A binder for this site has to cover exposed hydrophobic side chains, on strands and neighbouring loops, while accommodating the charged groups scattered among them. The target is a DUF1934 domain-containing protein from Streptococcus, and the binder is a nanobody, numbered sequentially along its chain rather than by an antibody scheme. All structures and effects on binding are a prediction model's plausible guesses, not measurements.

Target: MDIHLRNEIDLDGQIEVVDQQFQVEVKEKDGNLYLIYSNDEAEKVVIKCDEEELVMTRFSTPKSIMRFISGKEAIVTIPTPLGIQHFVTDTKRYQLNRSDQSVQLQYELKGLENQQLFASYDLEISWK

Starting nanobody: EVQLVESGGGLVQAGGSLRLSCVASGIRSGIKWAAWYRQPPGNERDWVATIQYGDTYYADSVKGRFTVSRDNAKNTLYLQMNSLEPEDTATYYCWDFLFQIWGQGTLVTVSS

Backbone model:
Amino acid sequence: MDIHLRNEIDLDGQIEVVDQQFQVEVKEKDGNLYLIYSNDEAEKVVIKCDEEELVMTRFSTPKSIMRFISGKEAIVTIPTPLGIQHFVTDTKRYQLNRSDQSVQLQYELKGLENQQLFASYDLEISWK
Amino acid sequence: EVQLVESGGGLVQAGGSLRLSCVASGIRSGIKWAAWYRQPPGNERDWVATIQYGDTYYADSVKGRFTVSRDNAKNTLYLQMNSLEPEDTATYYCWDFLFQIWGQGTLVTVSS
């Protein structure tokens, strides 16, 4: 089974695409869907999601945790060598379709303190 | 499609210099938030240097020896490495935070 991640990234009015595909293990527990794969760097990635939110954990050094709450902002914390940096994911649209085995996710990445918009993202995740 | 491609690695004697390049194809808005990491043989990937908009940051082990820079007309991130030591031997990777992608890496070997 393969996971396909296609992200359309709008940076200063320029839209660029990052398109990735990996082998995935799919699990379901207590209403949560778990998508487990290794990226090109051989780092484990776990996507945990339901109808209301998605949490993507990349087990790198440092570990990265991205949270997306349908229609809401979420504070994300990314450890860096310079210390912990805080950001906001502002999720404009989130839709899990279990029958189609897909997630559509439209969000903005912003600075926590100044609400500076860094980029806008249109991420489609599918597994088949 | 956005891709990062590193180059400029090779074999160099201790005390020597190298300049690494990371060409960012498909980033027409310019490189805004990018970093160099390195992975020594048999070890985990370590942070080396960051450009974050107008600011630069360095790991303590490379301060004063390495300089990160960019040329957005060429869509390229650079790492100037001076006074190289055998402990600098690693595969060097570039990373773009906003696109969350890595390059393929370029090997630097520093001989004593």

Each variant is built on and compared with the reference, the best design up to that point.

The first variant combines Trp33→Asn in CDR1 with Gln52→Leu and Tyr53→Glu in CDR2, and is a far poorer predicted binder. It has no reliable pose. Trp33 had rested on target Phe87 and Phe118, and Tyr53 on Phe118, while Gln52 had no stable partner. Replacing two rings with polar groups plausibly leaves this aromatic patch uncovered, though the mutations cannot be judged separately.

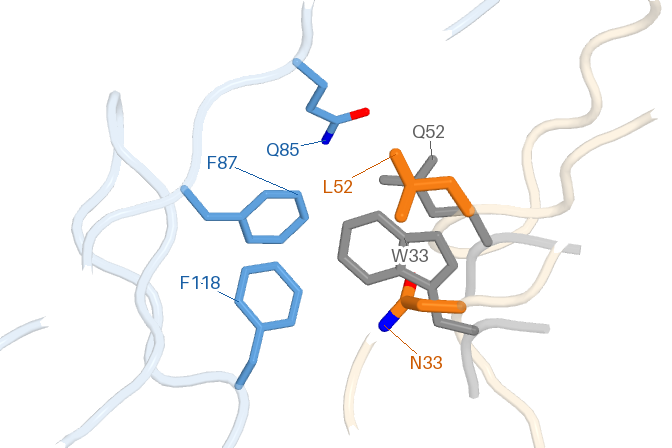
Trp33→Asn and Gln52→Leu near target Phe87 and Phe118, with old side chains gray, new ones orange and target residues blue. These views use one predicted model apiece and draw its polar contacts as dashes; the text goes by what most predictions agree on, which may be fewer bonds.

Arg28→Asn in CDR1, with Leu98→Phe and Phe99→Val in CDR3, is expected to hurt. Asn28 keeps a backbone hydrogen bond to target Glu16 but lacks arginine's salt bridge. Phe98 adds target Ala119 to its contacts, while Val99 keeps target Ile9 and Val18 and lets go of Leu11 and Glu16. The losses may outweigh the gain.

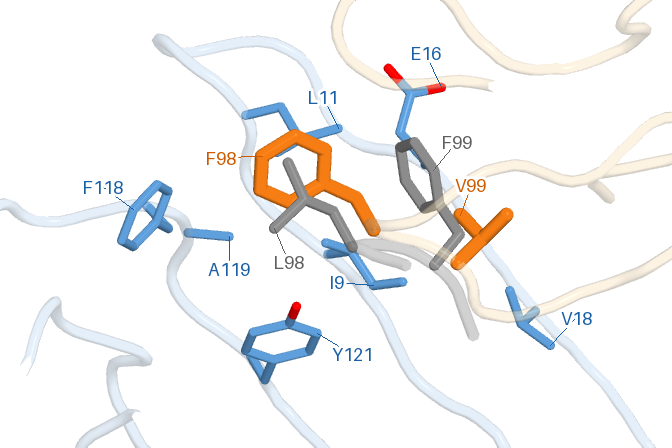
Leu98→Phe and Phe99→Val among target Ile9, Leu11, Glu16, Val18 and Ala119.

Gln52→Phe is expected to enhance affinity and becomes the reference. Where glutamine had no lasting contact, the ring lies against target Phe87 and Phe118, probably a good match of aromatic surfaces. The binder's Trp33 gives up Phe118, and its framework residues Arg45 and Trp47 gain backbone hydrogen bonds to target Thr61.

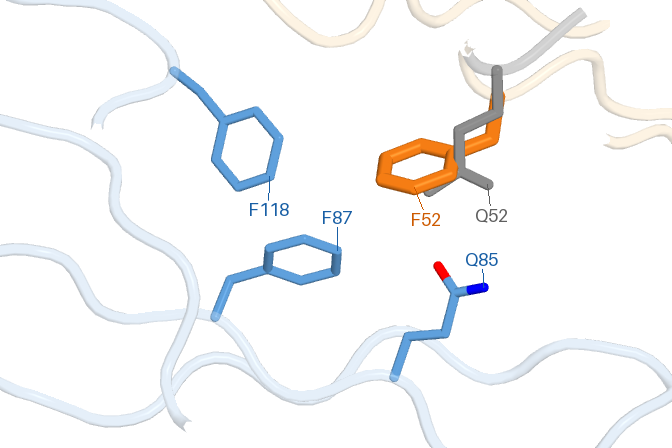
Gln52→Phe beside target Gln85, Phe87 and Phe118.

Lys32→Arg, in CDR1, is expected to reduce affinity. Both residues form a salt bridge with target Asp12, but only lysine also packs against target Leu11, and both framework bonds to Thr61 disappear. Charge alone seems insufficient; the slimmer side chain may fit better.

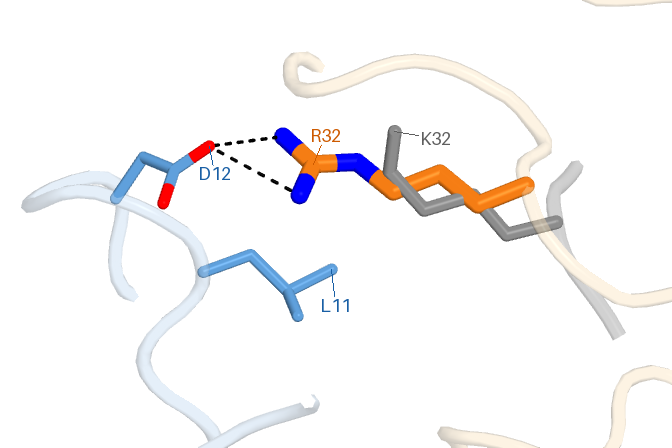
Lys32→Arg beside target Leu11 and Asp12.

Leu98→Ile gives a poorer predicted binder. Isoleucine retains the contact with target Leu11 and the backbone hydrogen bond to target Tyr121, and even adds Phe118, so local contacts do not explain the result. Elsewhere, the binder's Trp47 loses its bond to Thr61.

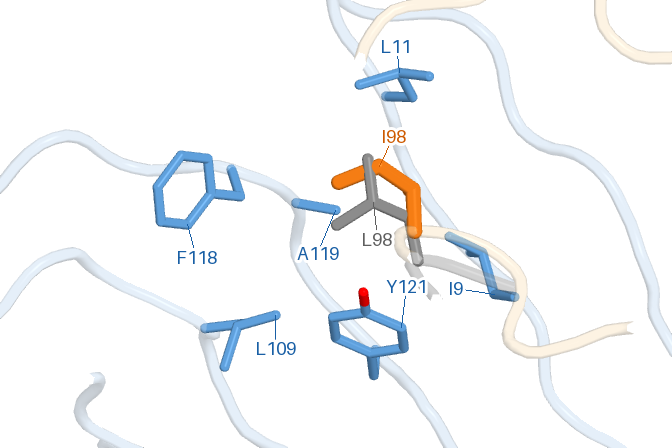
Leu98→Ile near target Leu11, Phe118 and Tyr121.

Trp33→Glu is expected to hurt badly. The indole had covered target Phe87, and without it the model cannot place the nanobody with confidence. A carboxylate would be costly to bury on this nonpolar surface and offers much less area for packing.

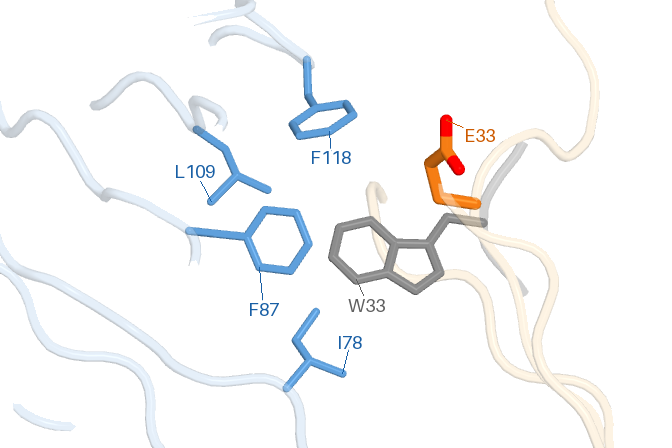
Trp33→Glu near target Ile78, Phe87, Leu109 and Phe118.

With Gln100→Glu in CDR3, predicted binding is poorer. A hydrogen bond to target Arg58 becomes a salt bridge, but the binder's Trp95 stops packing on that arginine and both framework bonds to Thr61 go. The ion pair apparently does not repay the disturbance around it.

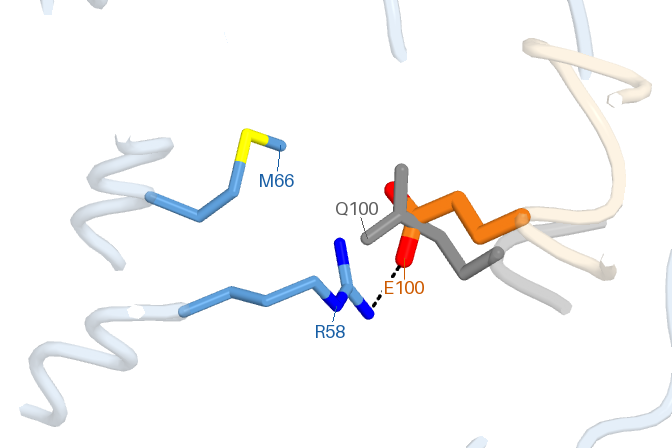
Gln100→Glu near target Arg58 and Met66.

Gly26→Ala, in CDR1, is expected to reduce affinity. Either residue only grazes target Glu16, so the methyl group buys no real contact, and the Thr61 bonds are lost again. Glycine may allow a loop conformation that alanine disfavors.

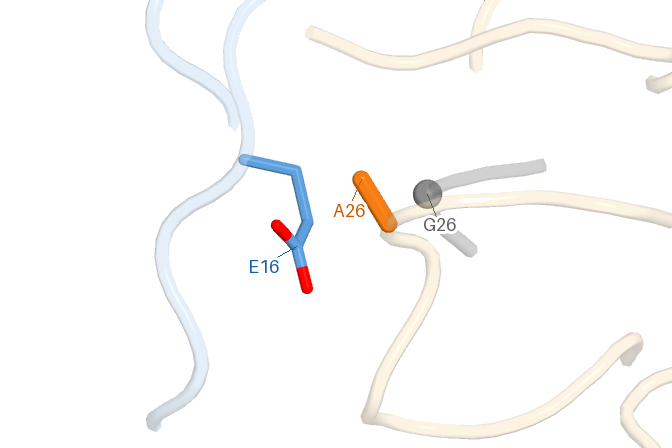
Gly26→Ala beside target Glu16.

Together, Arg28→Tyr, Lys32→Ile and Leu98→Phe make a much poorer predicted binder, for which no dependable pose emerges. Arg28 had paired with target Glu16 and hydrogen-bonded to target Gln14 and Ile15, while Lys32 had paired with Asp12. Removing both positive charges from this acidic edge is a likely cause, although no single mutation is isolated.

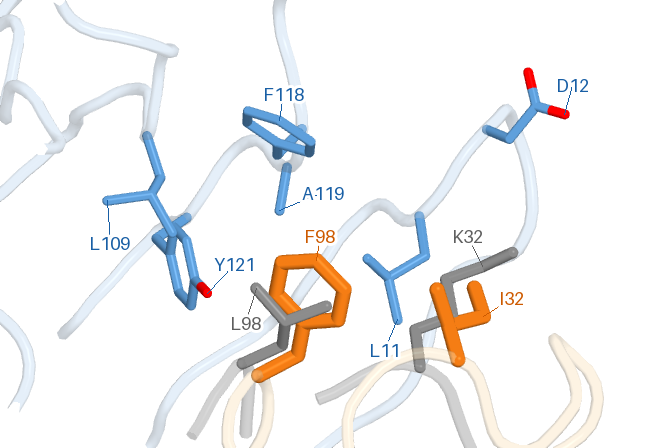
Leu98→Phe and Lys32→Ile near target Leu11, Asp12, Phe118 and Tyr121.

Phe99→Val on its own is expected to hurt. Phenylalanine spans target Ile9, Leu11, Glu16 and Val18, whereas valine reaches only Ile9. It is probably too short to bridge these strands, and the binder's Arg28 and Lys32 also lose packing nearby.

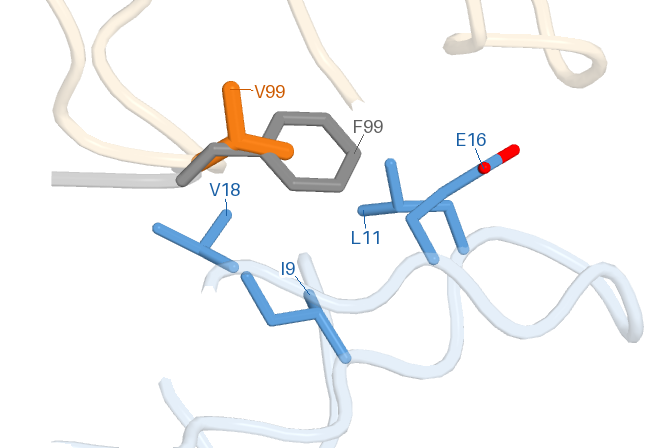
Phe99→Val near target Ile9, Leu11, Glu16 and Val18.

Gly26→Asn yields a poorer predicted binder. Like alanine, asparagine merely brushes target Glu16, and the framework comes away from Thr61. Two chemically different replacements faring alike suggests that the loop prefers no side chain here.

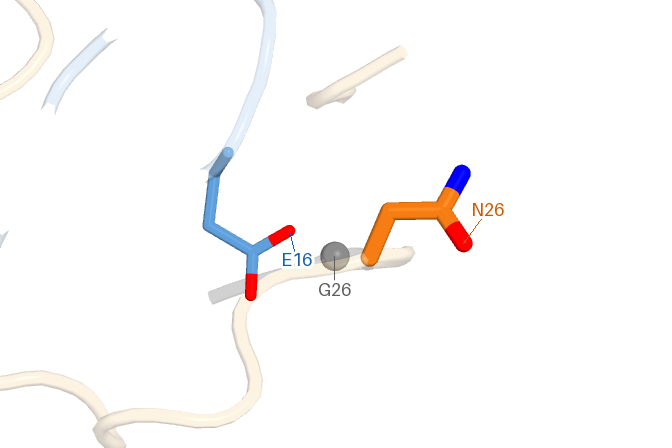
Gly26→Asn beside target Glu16.

The combination of Arg28→Lys, Tyr57→Glu in CDR2 and Leu98→Phe is expected to help, and is the new reference. Phe98 keeps target Leu11 and the backbone bond to Tyr121 while extending to Leu109, Phe118 and Ala119. Lys28 packs on target Gln14 and Glu16 without arginine's polar bonds, and Glu57 gives up tyrosine's contacts with target Pro81 and Leu82, scarcely reaching Thr80. Fuller hydrophobic packing by Phe98 is an appealing explanation, but the credit belongs to the three mutations jointly.

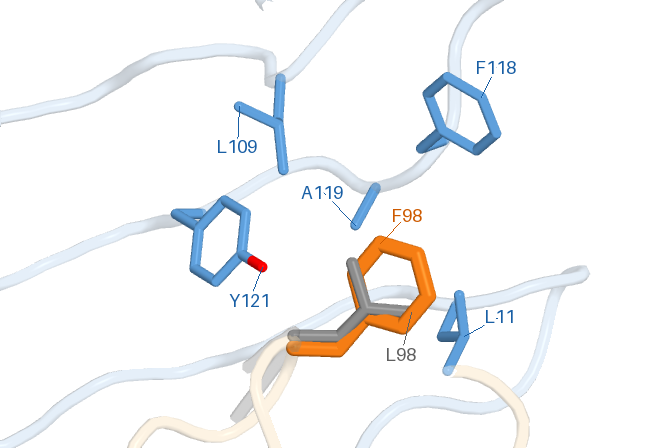
Leu98→Phe among target Leu11, Leu109, Phe118, Ala119 and Tyr121.

Asp55→Asn, in CDR2, is expected to reduce affinity sharply. Neither residue has a consistent target contact, yet the pose moves, breaking the Thr61 bonds and separating the binder's Trp33 from target Ile78. Direct contacts give no explanation; aspartate might help shape its own loop.

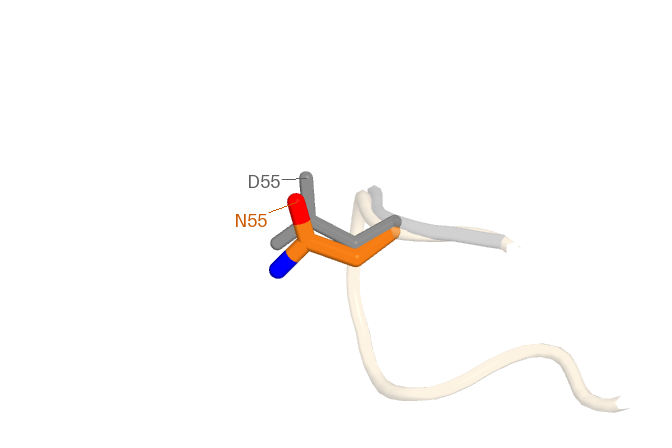
Asp55→Asn, with the old binder laid onto the new pose and no target residue close enough to draw.

Trp33→Leu, Thr56→Glu in CDR2 and Phe99→Ile are jointly expected to hurt. Leu33 holds target Phe87 but not Ile78, and Ile99 holds target Ile9 and Glu16 but not Leu11 or Val18. Glu56 only skims target Pro81, where threonine had no regular contact. Thinner coverage of two hydrophobic patches may account for the outcome.

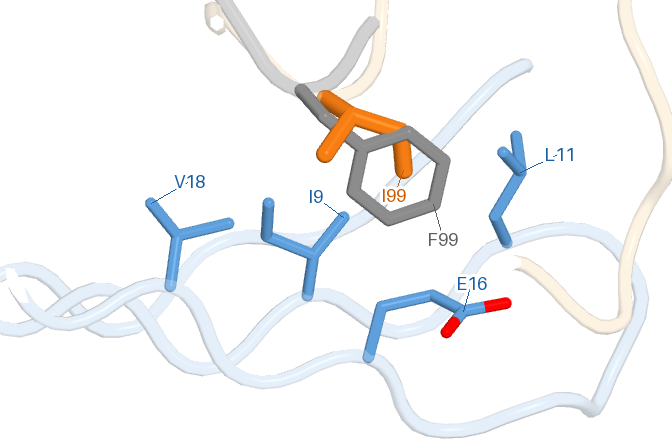
Phe99→Ile near target Ile9, Leu11, Glu16 and Val18.

A variant carrying Thr50→Asp in CDR2, Phe98→Leu and Phe99→Asn is a far poorer predicted binder, with no trustworthy pose. It removes both rings from the target surface around Ile9, Leu11 and Phe118, putting a polar amide in place of one. It also adds a charge where Thr50 had no steady partner. Any of these could contribute.

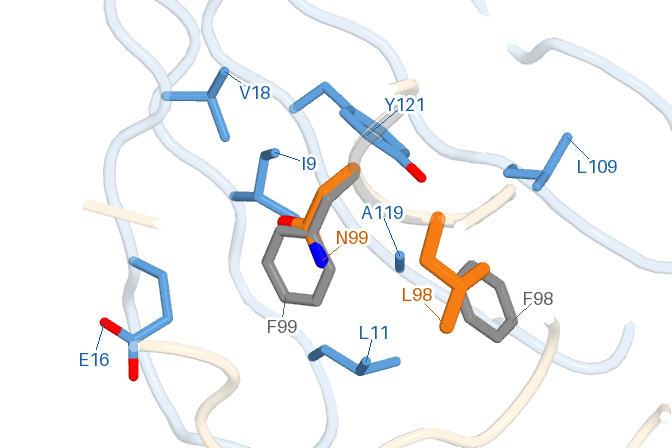
Phe98→Leu and Phe99→Asn near target Ile9, Leu11 and Tyr121, with the variant laid onto the earlier design's pose.

Trp33→Met, Thr50→Phe and Ile101→Ser in CDR3 are expected to reduce affinity greatly. In an altered pose, Phe50 finds target Pro81 and Leu82, but Met33 loses Ile78 and hardly meets Phe87. Ser101 drops isoleucine's contact with target Val18, as does the binder's Val2. The new loop contact seems a poor exchange for the established packing.

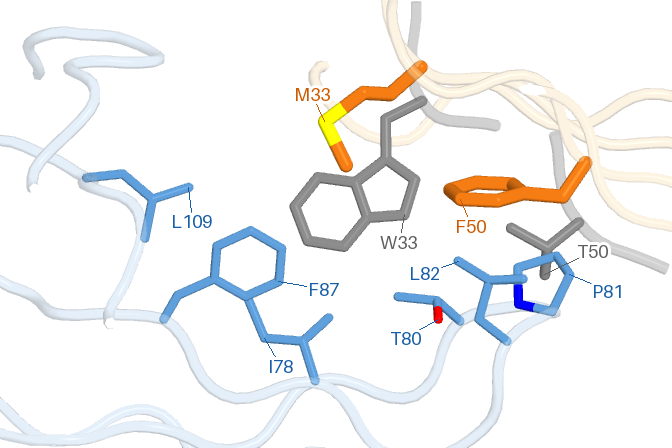
Trp33→Met and Thr50→Phe near target Ile78, Pro81, Leu82 and Phe87.

Reverting with Phe52→Gln is expected to hurt severely. Glutamine leaves target Phe87 and Phe118 and makes only a glancing contact with Leu82; the nanobody shifts and the Thr61 bonds break. Read alongside the forward mutation, this suggests that the ring helps seat the whole binder.

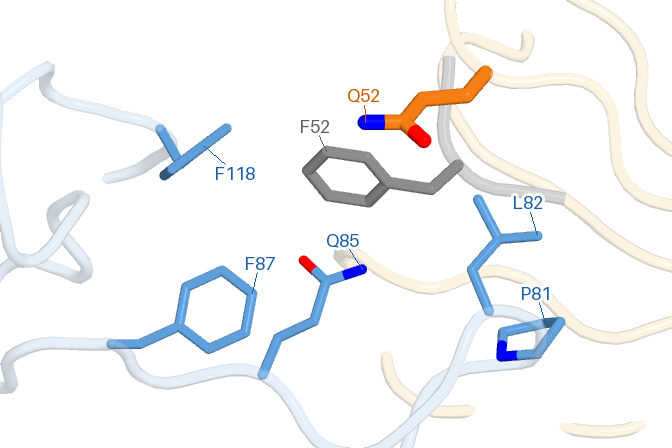
Phe52→Gln near target Leu82, Phe87 and Phe118.

Phe99→Leu is a better predicted binder and takes over as the reference. Leucine gives up target Leu11 but keeps Ile9, Glu16 and Val18. The binder's Lys28 gains a hydrogen bond to the backbone of target Ile15, and its Ser29 gains hydrogen bonds to Glu16. Leucine may reach farther than valine while leaving CDR1 more room to settle than phenylalanine does.

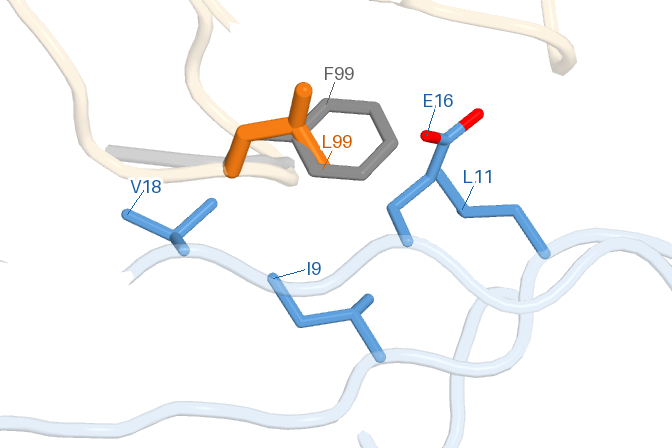
Phe99→Leu among target Ile9, Leu11, Glu16 and Val18.

This last reference is the best design overall, a far better predicted binder than the start, with a confidently modelled interface. It carries Arg28→Lys, Gln52→Phe, Tyr57→Glu, Leu98→Phe and Phe99→Leu.

Final nanobody: EVQLVESGGGLVQAGGSLRLSCVASGIKSGIKWAAWYRQPPGNERDWVATIFYGDTEYADSVKGRFTVSRDNAKNTLYLQMNSLEPEDTATYYCWDFFLQIWGQGTLVTVSS

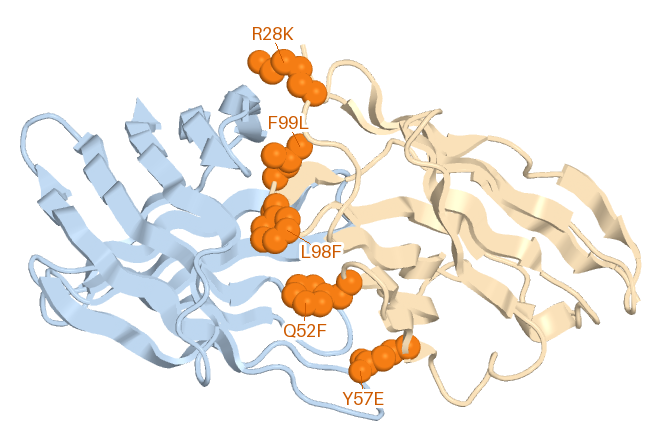
The final complex, with the target pale blue, the binder pale orange and side chains that differ from the start as orange spheres.

For this target, the predictions favor aromatic cover of the Ile78, Phe87 and Phe118 patch, supplied chiefly by the binder's Trp33 and Phe52 with Tyr53 and Phe97 alongside. In CDR3, they favor leucine at 99 across target Ile9, Glu16 and Val18. Phenylalanine at 98 fills the space by target Leu11, Leu109, Phe118 and Ala119, though its benefit is never tested alone. Along the acidic edge, the preferred design pairs Lys32 with target Asp12 and hydrogen-bonds Lys28 and Ser29 to target Ile15 and Glu16. Backbone bonds from framework Arg45 and Trp47 to target Thr61 accompany every improved reference.

The predictions argue against polar residues at binder positions 33 and 52, β-branched ones at 98 and 99, arginine at 32, glutamate at 100 and stripping the positive charges from CDR1. They also favor keeping Gly26 and Asp55, which appear to matter despite having little or no contact with the target.